The starting design was a 119-residue nanobody (VHH) modelled against a largely helical surface of an N-terminal domain-containing protein from Flavobacteriales.

Target sequence: MTDKQQQHIEKKKSLIALSKVAKEIQELEDEPRNINSILIEDFYSKGEHQEFNTFQEWIKQGKRVKKGEKAFLVWGRKRKSNQDQATAEPQTKEEKEFSFFPLCYLFSNAQVQTADAKN

Starting nanobody: QVQLVESGGGLVQAGGSLRLSCAASGIISSIRFTGWYRQAPGKERELVAGILSDSGRTYYADSVKGRFTISRDNAKNTVYLQMNSLKPEDTAVYYCAAFLGDPDPKAYWGQGTQVTVSS

Computed backbone of the complex, before any changes:
Amino acid sequence: MTDKQQQHIEKKKSLIALSKVAKEIQELEDEPRNINSILIEDFYSKGEHQEFNTFQEWIKQGKRVKKGEKAFLVWGRKRKSNQDQATAEPQTKEEKEFSFFPLCYLFSNAQVQTADAKN
Amino acid sequence: QVQLVESGGGLVQAGGSLRLSCAASGIISSIRFTGWYRQAPGKERELVAGILSDSGRTYYADSVKGRFTISRDNAKNTVYLQMNSLKPEDTAVYYCAAFLGDPDPKAYWGQGTQVTVSS
Repeated sequence: MTDKQQQHIEKKKSLIALSKVAKEIQELEDEPRNINSILIEDFYSKGEHQEFNTFQEWIKQGKRVKKGEKAFLVWGRKRKSNQDQATAEPQTKEEKEFSFFPLCYLFSNAQVQTADAKN
Repeated sequence: QVQLVESGGGLVQAGGSLRLSCAASGIISSIRFTGWYRQAPGKERELVAGILSDSGRTYYADSVKGRFTISRDNAKNTVYLQMNSLKPEDTAVYYCAAFLGDPDPKAYWGQGTQVTVSS
């Protein structure tokens, strides 16, 4: 297994673990938020980190991610064929539930700068 | 790395009160959410109450709303669960858990403290 493949597996396992507690919070809410909202609002948004977008969305706003910044992880759109892949048996209910979703990488407003600071 | 130590459990009559304490040590500045969980014999572990480190927002299971209060003392790095109007159904091992946010989401668990409510 390559270092990149191992890093991806560990990132996904870490997000599944955090998403388990996010789901527990969701189950206790009278008006439940989706999992990504709980991750962002309750776990990631702190101090200067208040607004989260993909790399491409920041570019559309005329901003770019600063060199060396580490992304915040959320779940992307479910892929139709993910469930058909031969994989190791999931160990928990949450691993089964989240295994169909790809990682989505977000950067906060504190991790970006104006792409062109002239004018 | 975070270490959690629960205390304050014991035997109490129905209608009585107990206060559980969860003292945190180690690298505690990264804790984003602290939860009290309980596990009764033959049941799955459930989140009873939780508190966010930043906002102080709290969550309660319906079965304990109005009777239990979670709170945090930042000076002592301790999270409390005040349990009032205790019922025999509250009998369980109570666990404290701390959840760290991104970029390195991790969970830490205490050893548990027994609460027994006699009728």

Residues are numbered sequentially along each chain, not by an antibody scheme. In CDR1, R32 hydrogen-bonded to the backbone of target F43, and F33 rested on target V21, I25 and F43. In CDR2, L52, R57 and Y59 gathered around target D42. In CDR3, F99 met target V21, P103 met target K70, and P105 lay against target S14 and L18. The framework also took part, with Y37 hydrogen-bonded to target E24, L47 against target E24 and L28, and K65 salt-bridged to target D30. All structures and effects described here were computed, and none was measured experimentally. Each candidate was made from the working design, the best one so far, and compared with it.

The first candidate carried R57Y/F99L, and its predicted binding was far weaker than that of the starting design. Binder R57 had formed a salt bridge with target D42, while lying near the similarly charged target R33, and binder F99 had covered target V21. The candidate could not be placed reliably on the target, so its contacts were unknown and the loss could not be assigned to either replacement.

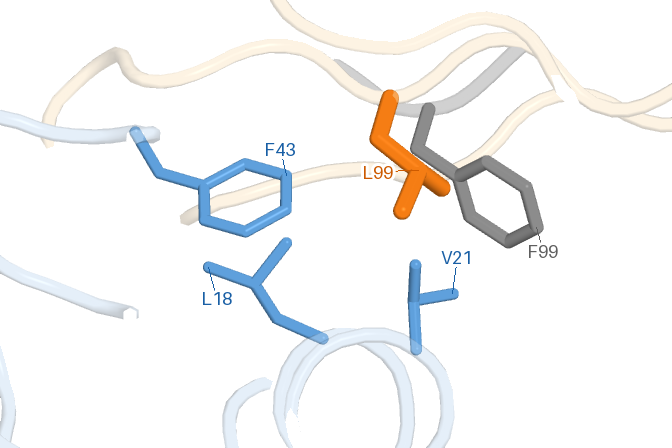
F99L is shown near target L18, V21 and F43, with the old side chain gray, the new one orange and target residues blue. These views use one predicted model apiece and draw its polar contacts as dashes; the description keeps to bonds found in a majority of the models.

With F33A, predicted binding moved downward. The phenylalanine had spanned target V21, I25 and F43, whereas alanine reached only F43. A methyl group was probably too small to cover this hydrophobic patch, and the nanobody kept F33.

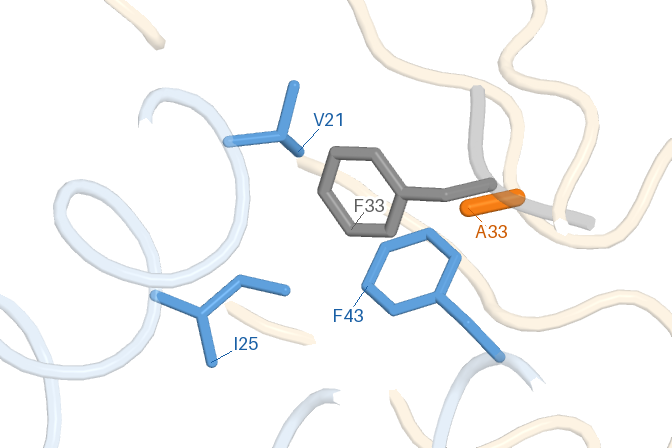
F33A is shown with target V21, I25 and F43.

S29G was expected to leave affinity about the same. Binder S29 had only grazed target K46, and glycine made a backbone hydrogen bond to that residue. The serine side chain appeared to contribute little here, but its removal brought no clear benefit and was not carried forward.

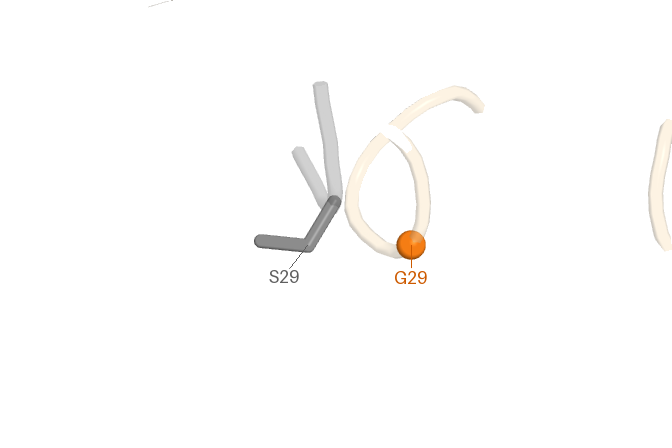
S29G is shown, with no target residue near enough to be drawn.

The R57Q/P105A candidate was predicted to bind on a par with the working design. Neither new residue held a stable contact, so the salt bridge to target D42, the proximity to positively charged target R33 and the packing on target S14 and L18 all disappeared. Elsewhere, binder D104 gained a salt bridge with target K70. Gains and losses may have offset each other, and the starting design was retained.

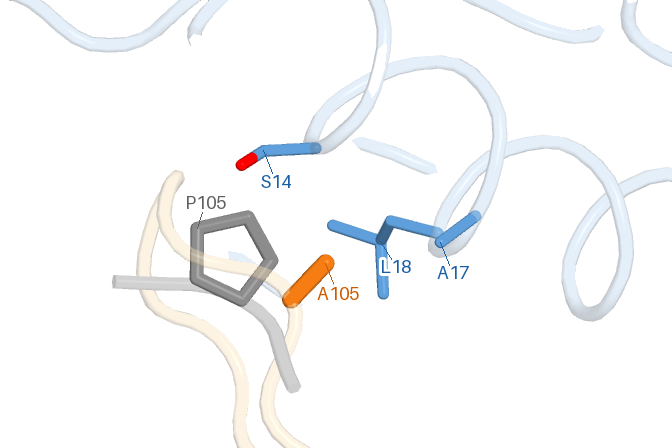
P105A is shown with target S14, A17 and L18.

For R32K/R57Y, the computed change in binding was downward. Binder K32 still lay against target F43 and K46 but lacked arginine's hydrogen bond to the F43 backbone. Binder Y57 found no lasting partner in place of the salt bridge to target D42. Either lost polar interaction could have accounted for the decline, and the pair was set aside.

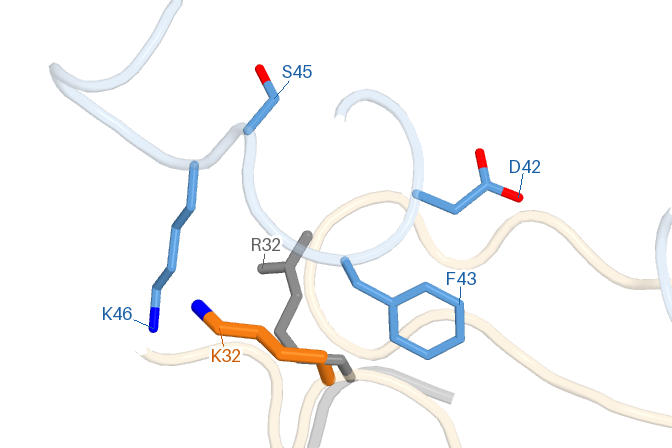
R32K is shown with target D42, F43, S45 and K46.

R57D/F99D was expected to lower affinity sharply and was not kept. No dependable binding mode emerged, leaving only the old contacts to reason from. One carboxylate replaced the salt-bridge partner of acidic target D42, and the other replaced a ring resting on nonpolar target V21. Charge repulsion and the cost of burying a charge were both plausible, although their effects could not be separated.

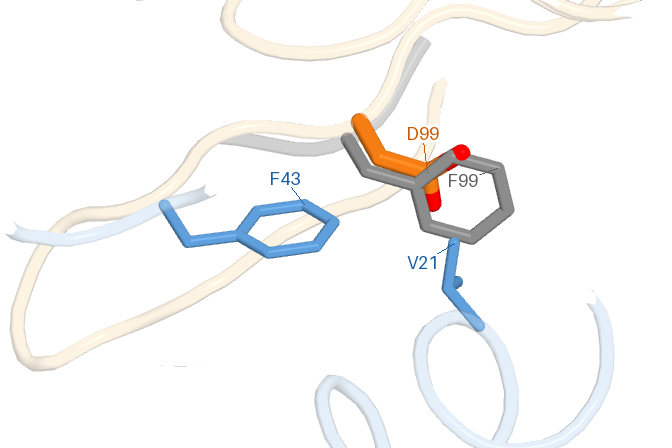
F99D is shown with target V21 and F43.

Y59N/P103F was assessed next, and its predicted binding was stronger than that of the working design. Binder Y59 had lain against target I25, L28 and E29 and hydrogen-bonded to target R33 and D42, of which asparagine kept only L28. Binder F103, however, extended beyond proline's contact with target K70 to A71 and F72. The added aromatic packing may have outweighed the losses in CDR2, but neither replacement was tested alone. Both entered the working design.

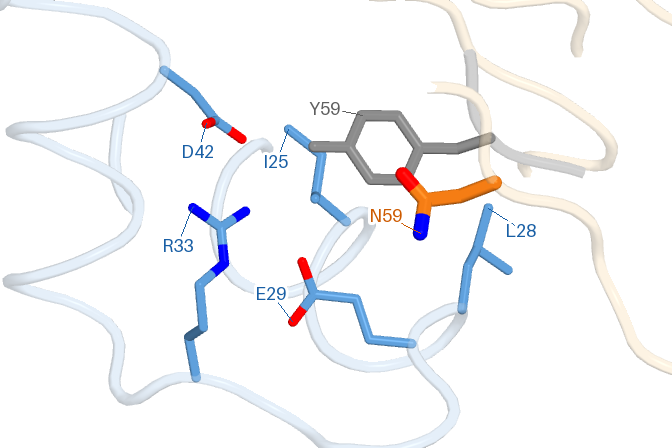
Y59N is shown with target I25, L28, E29, R33 and D42.

With S29K, modelled binding declined. In the updated working design, the backbone of binder S29 hydrogen-bonded to target K46, whereas lysine made no persistent contact. A positive charge introduced near target K46 may have disfavored this loop position, which would fit the earlier tolerance of uncharged glycine. Serine was retained.

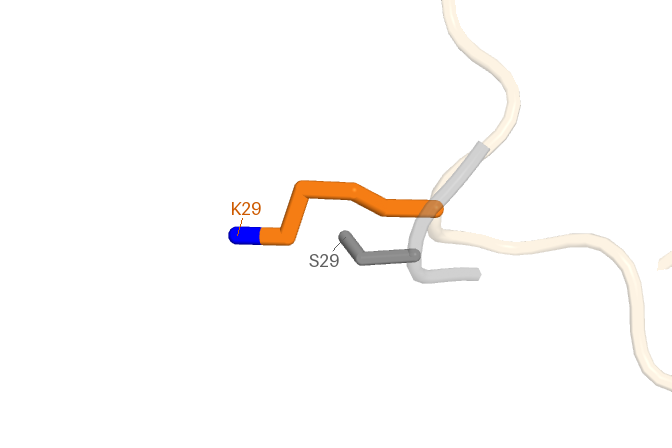
S29K is shown, with no target residue close enough to appear.

L52H was expected to raise affinity. Histidine sat against target D42 just as leucine had, so the contacts at this position did not by themselves explain the gain. A polar ring may be a better neighbor for a carboxylate than an aliphatic chain is. Binder R32 also acquired a hydrogen bond to the backbone of target S45, suggesting a small adjustment nearby. H52 was carried forward.

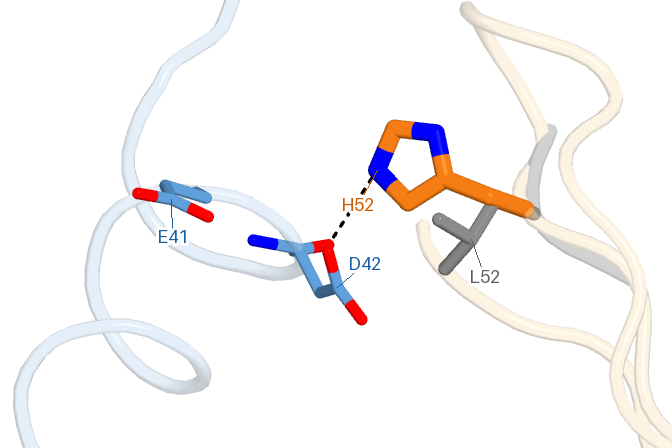
L52H is shown with target E41 and D42.

The P105F candidate was predicted to bind more strongly than the working design. Proline had touched target S14 and L18, while phenylalanine lay along target A17, L18 and V21 and made a backbone hydrogen bond to target S14. The ring probably covered the nonpolar face of this helix more fully, and removing proline also freed a backbone amide and relaxed a constraint on the loop. F105 joined the working design.

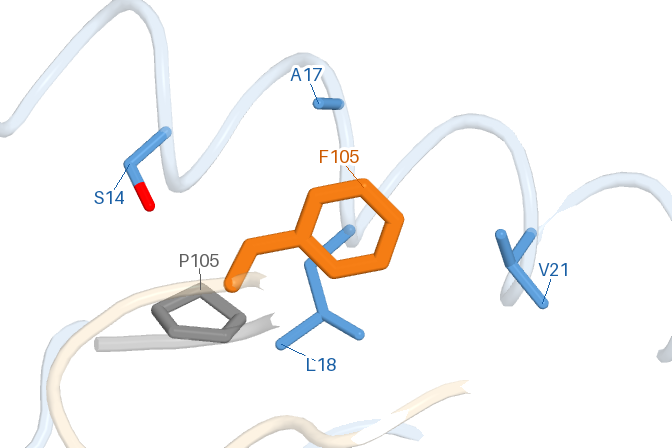
P105F is shown with target S14, A17, L18 and V21.

For F105A, the direction of predicted binding was downward. Alanine retained target L18 but lost A17, V21 and the backbone hydrogen bond to S14. Because alanine also has a free amide, the earlier gain seemed to depend on the phenyl ring and not merely on the absence of proline. F105 stayed.

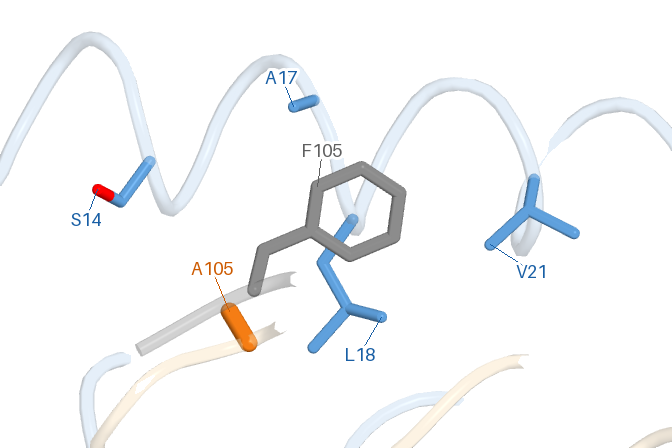
F105A is shown with target S14, A17, L18 and V21.

F33M/F99W was expected to reduce affinity greatly. Binder M33 kept the contacts with target I25 and F43 and added D42, and binder W99 still met target V21, so the local contacts offered little explanation. Elsewhere, binder F105 lost its backbone hydrogen bond to target S14. The bulkier indole may have displaced CDR3, though the loss of the ring at position 33 could also have mattered. Neither replacement was kept.

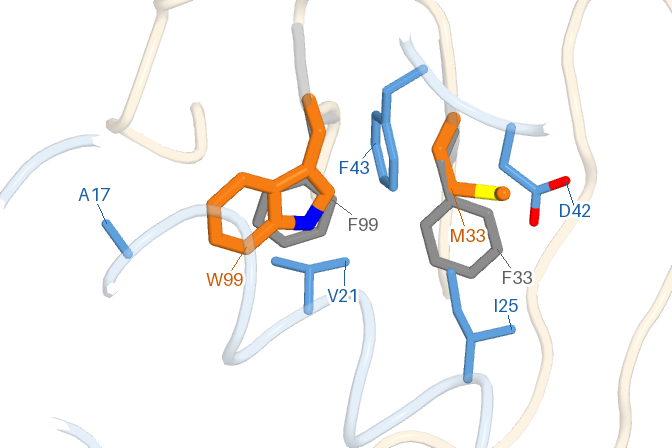
F33M/F99W is shown with target A17, V21, I25, D42 and F43.

In the R32N/F105Y candidate, computed binding was far weaker than in the working design. Binder N32 kept the hydrogen bond to the target F43 backbone and gained one to K46, but lost that to S45. Binder Y105 gave up target A17, V21 and the backbone hydrogen bond to S14, lying instead against target S14, L18, Y44 and L73 and hydrogen-bonding to the L73 backbone. The backbone bond to target K46 passed from binder S29 to I31, while binder L47 reached target I25 and binder D54 reached target K46. These new contacts suggested a shifted, less favorable fit, for which neither replacement could be singled out, and the pair was discarded.

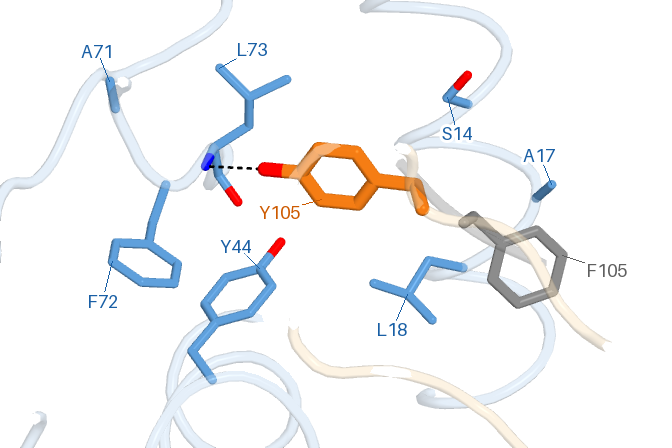
F105Y is shown with target S14, A17, L18, Y44, A71, F72 and L73.

With S30Q, predicted binding showed no clear movement. Binder S30 had only brushed target K46, and glutamine formed no consistent contact, as would be expected at the rim of an interface. The working design was unchanged.

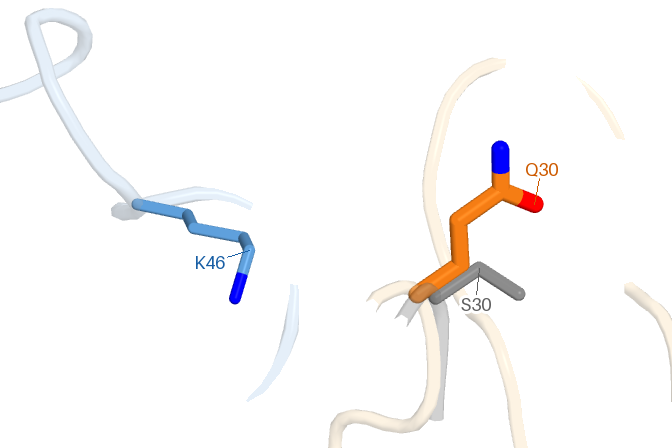
S30Q is shown with target K46.

F105D was expected to lower affinity. Aspartate touched and hydrogen-bonded to target S14 but abandoned A17, L18 and V21. A polar bond apparently could not make up for leaving this hydrophobic surface uncovered, and phenylalanine was kept.

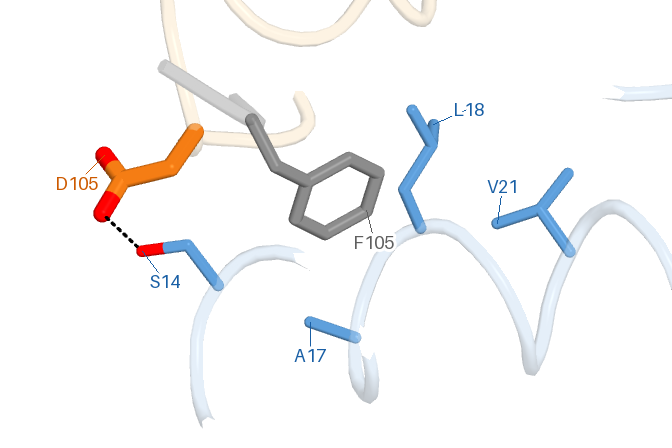
F105D is shown with target S14, A17, L18 and V21.

R32K/R57Y was assessed again in the updated working design, and its predicted binding was weaker. This time binder K32 held the hydrogen bond to the target F43 backbone but lost the bond to S45 and the packing on K46. Binder Y57 again offered nothing in place of the salt bridge to target D42. Binder H52 gained contact with target I25, and binder D62 no longer lay near the similarly charged target D30, but these changes evidently did not compensate. Both arginines were retained.

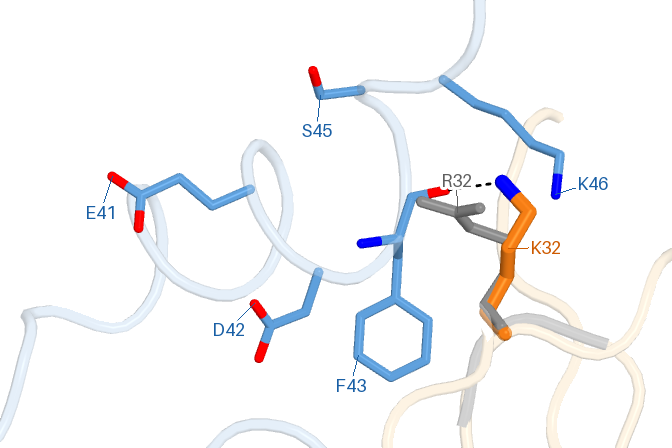
R32K is shown with target E41, D42, F43, S45 and K46.

For D104E/F105W, modelled binding fell. Binder D104 had formed a salt bridge with target K70, which the longer glutamate scarcely reached. Binder W105 lay on target A17 and L18 but lacked the V21 contact and the backbone hydrogen bond to S14. Binder R32 was also no longer close to the positive charge of target K46. Both replacements preserved chemical class while adding size, so poorer geometry at either site was a possible cause, and neither was adopted.

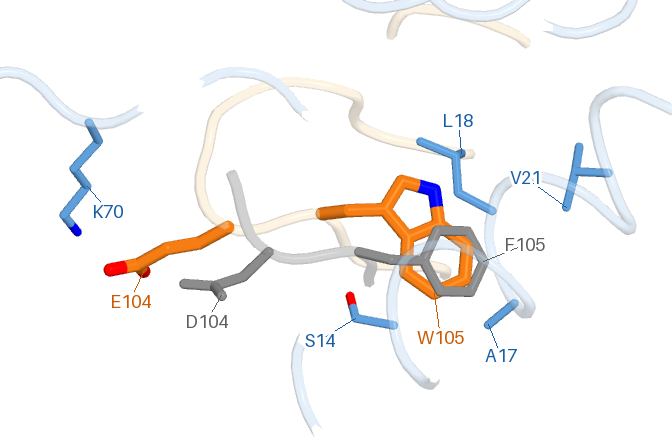
D104E/F105W is shown with target S14, A17, L18, V21 and K70.

The best design overall carried L52H/Y59N/P103F/P105F. It was predicted to bind far more strongly than the starting nanobody, and its interface was modelled with confidence.

Final nanobody: QVQLVESGGGLVQAGGSLRLSCAASGIISSIRFTGWYRQAPGKERELVAGIHSDSGRTNYADSVKGRFTISRDNAKNTVYLQMNSLKPEDTAVYYCAAFLGDFDFKAYWGQGTQVTVSS

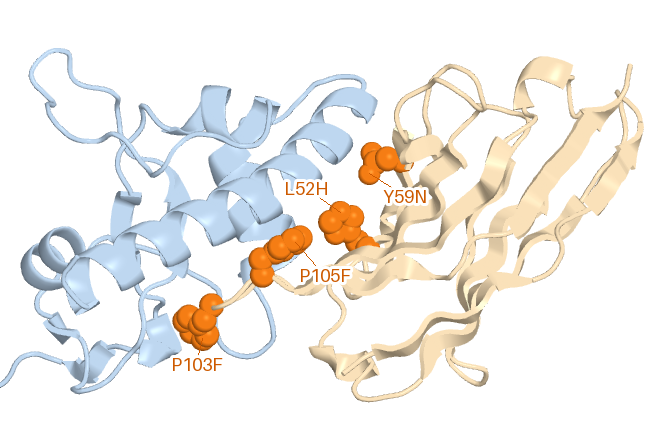
The whole final complex is shown with the target pale blue, the binder pale orange and side chains that differ from the start as orange spheres.

Taken together, the predictions favored a binder that laid phenylalanines on the target's nonpolar surfaces. The clearest cases were binder F105 on target A17, L18 and V21, and binder F33 on target I25 and F43. Binder F103 on target K70, A71 and F72, introduced with N59, and binder F99 on target V21 were supported only by paired replacements. Around these rings, the favored design used R32 to hydrogen-bond to the backbone of target F43 and S45, and placed H52 against target D42. Salt bridges joined binder R57, K65 and D104 to target D42, D30 and K70, respectively, although R57 was dispensable in one pairing. Framework Y37 and L47 remained against target E24 but were never varied.

The predictions disfavored alanine at binder position 33, alanine or aspartate at 105, and lysine at 29, whereas glycine at 29 and glutamine at 30 made little difference. Every pair that replaced R32 or F99, or enlarged F105 to tyrosine or tryptophan, also lowered predicted binding, so even chemically conservative changes at these positions warranted caution.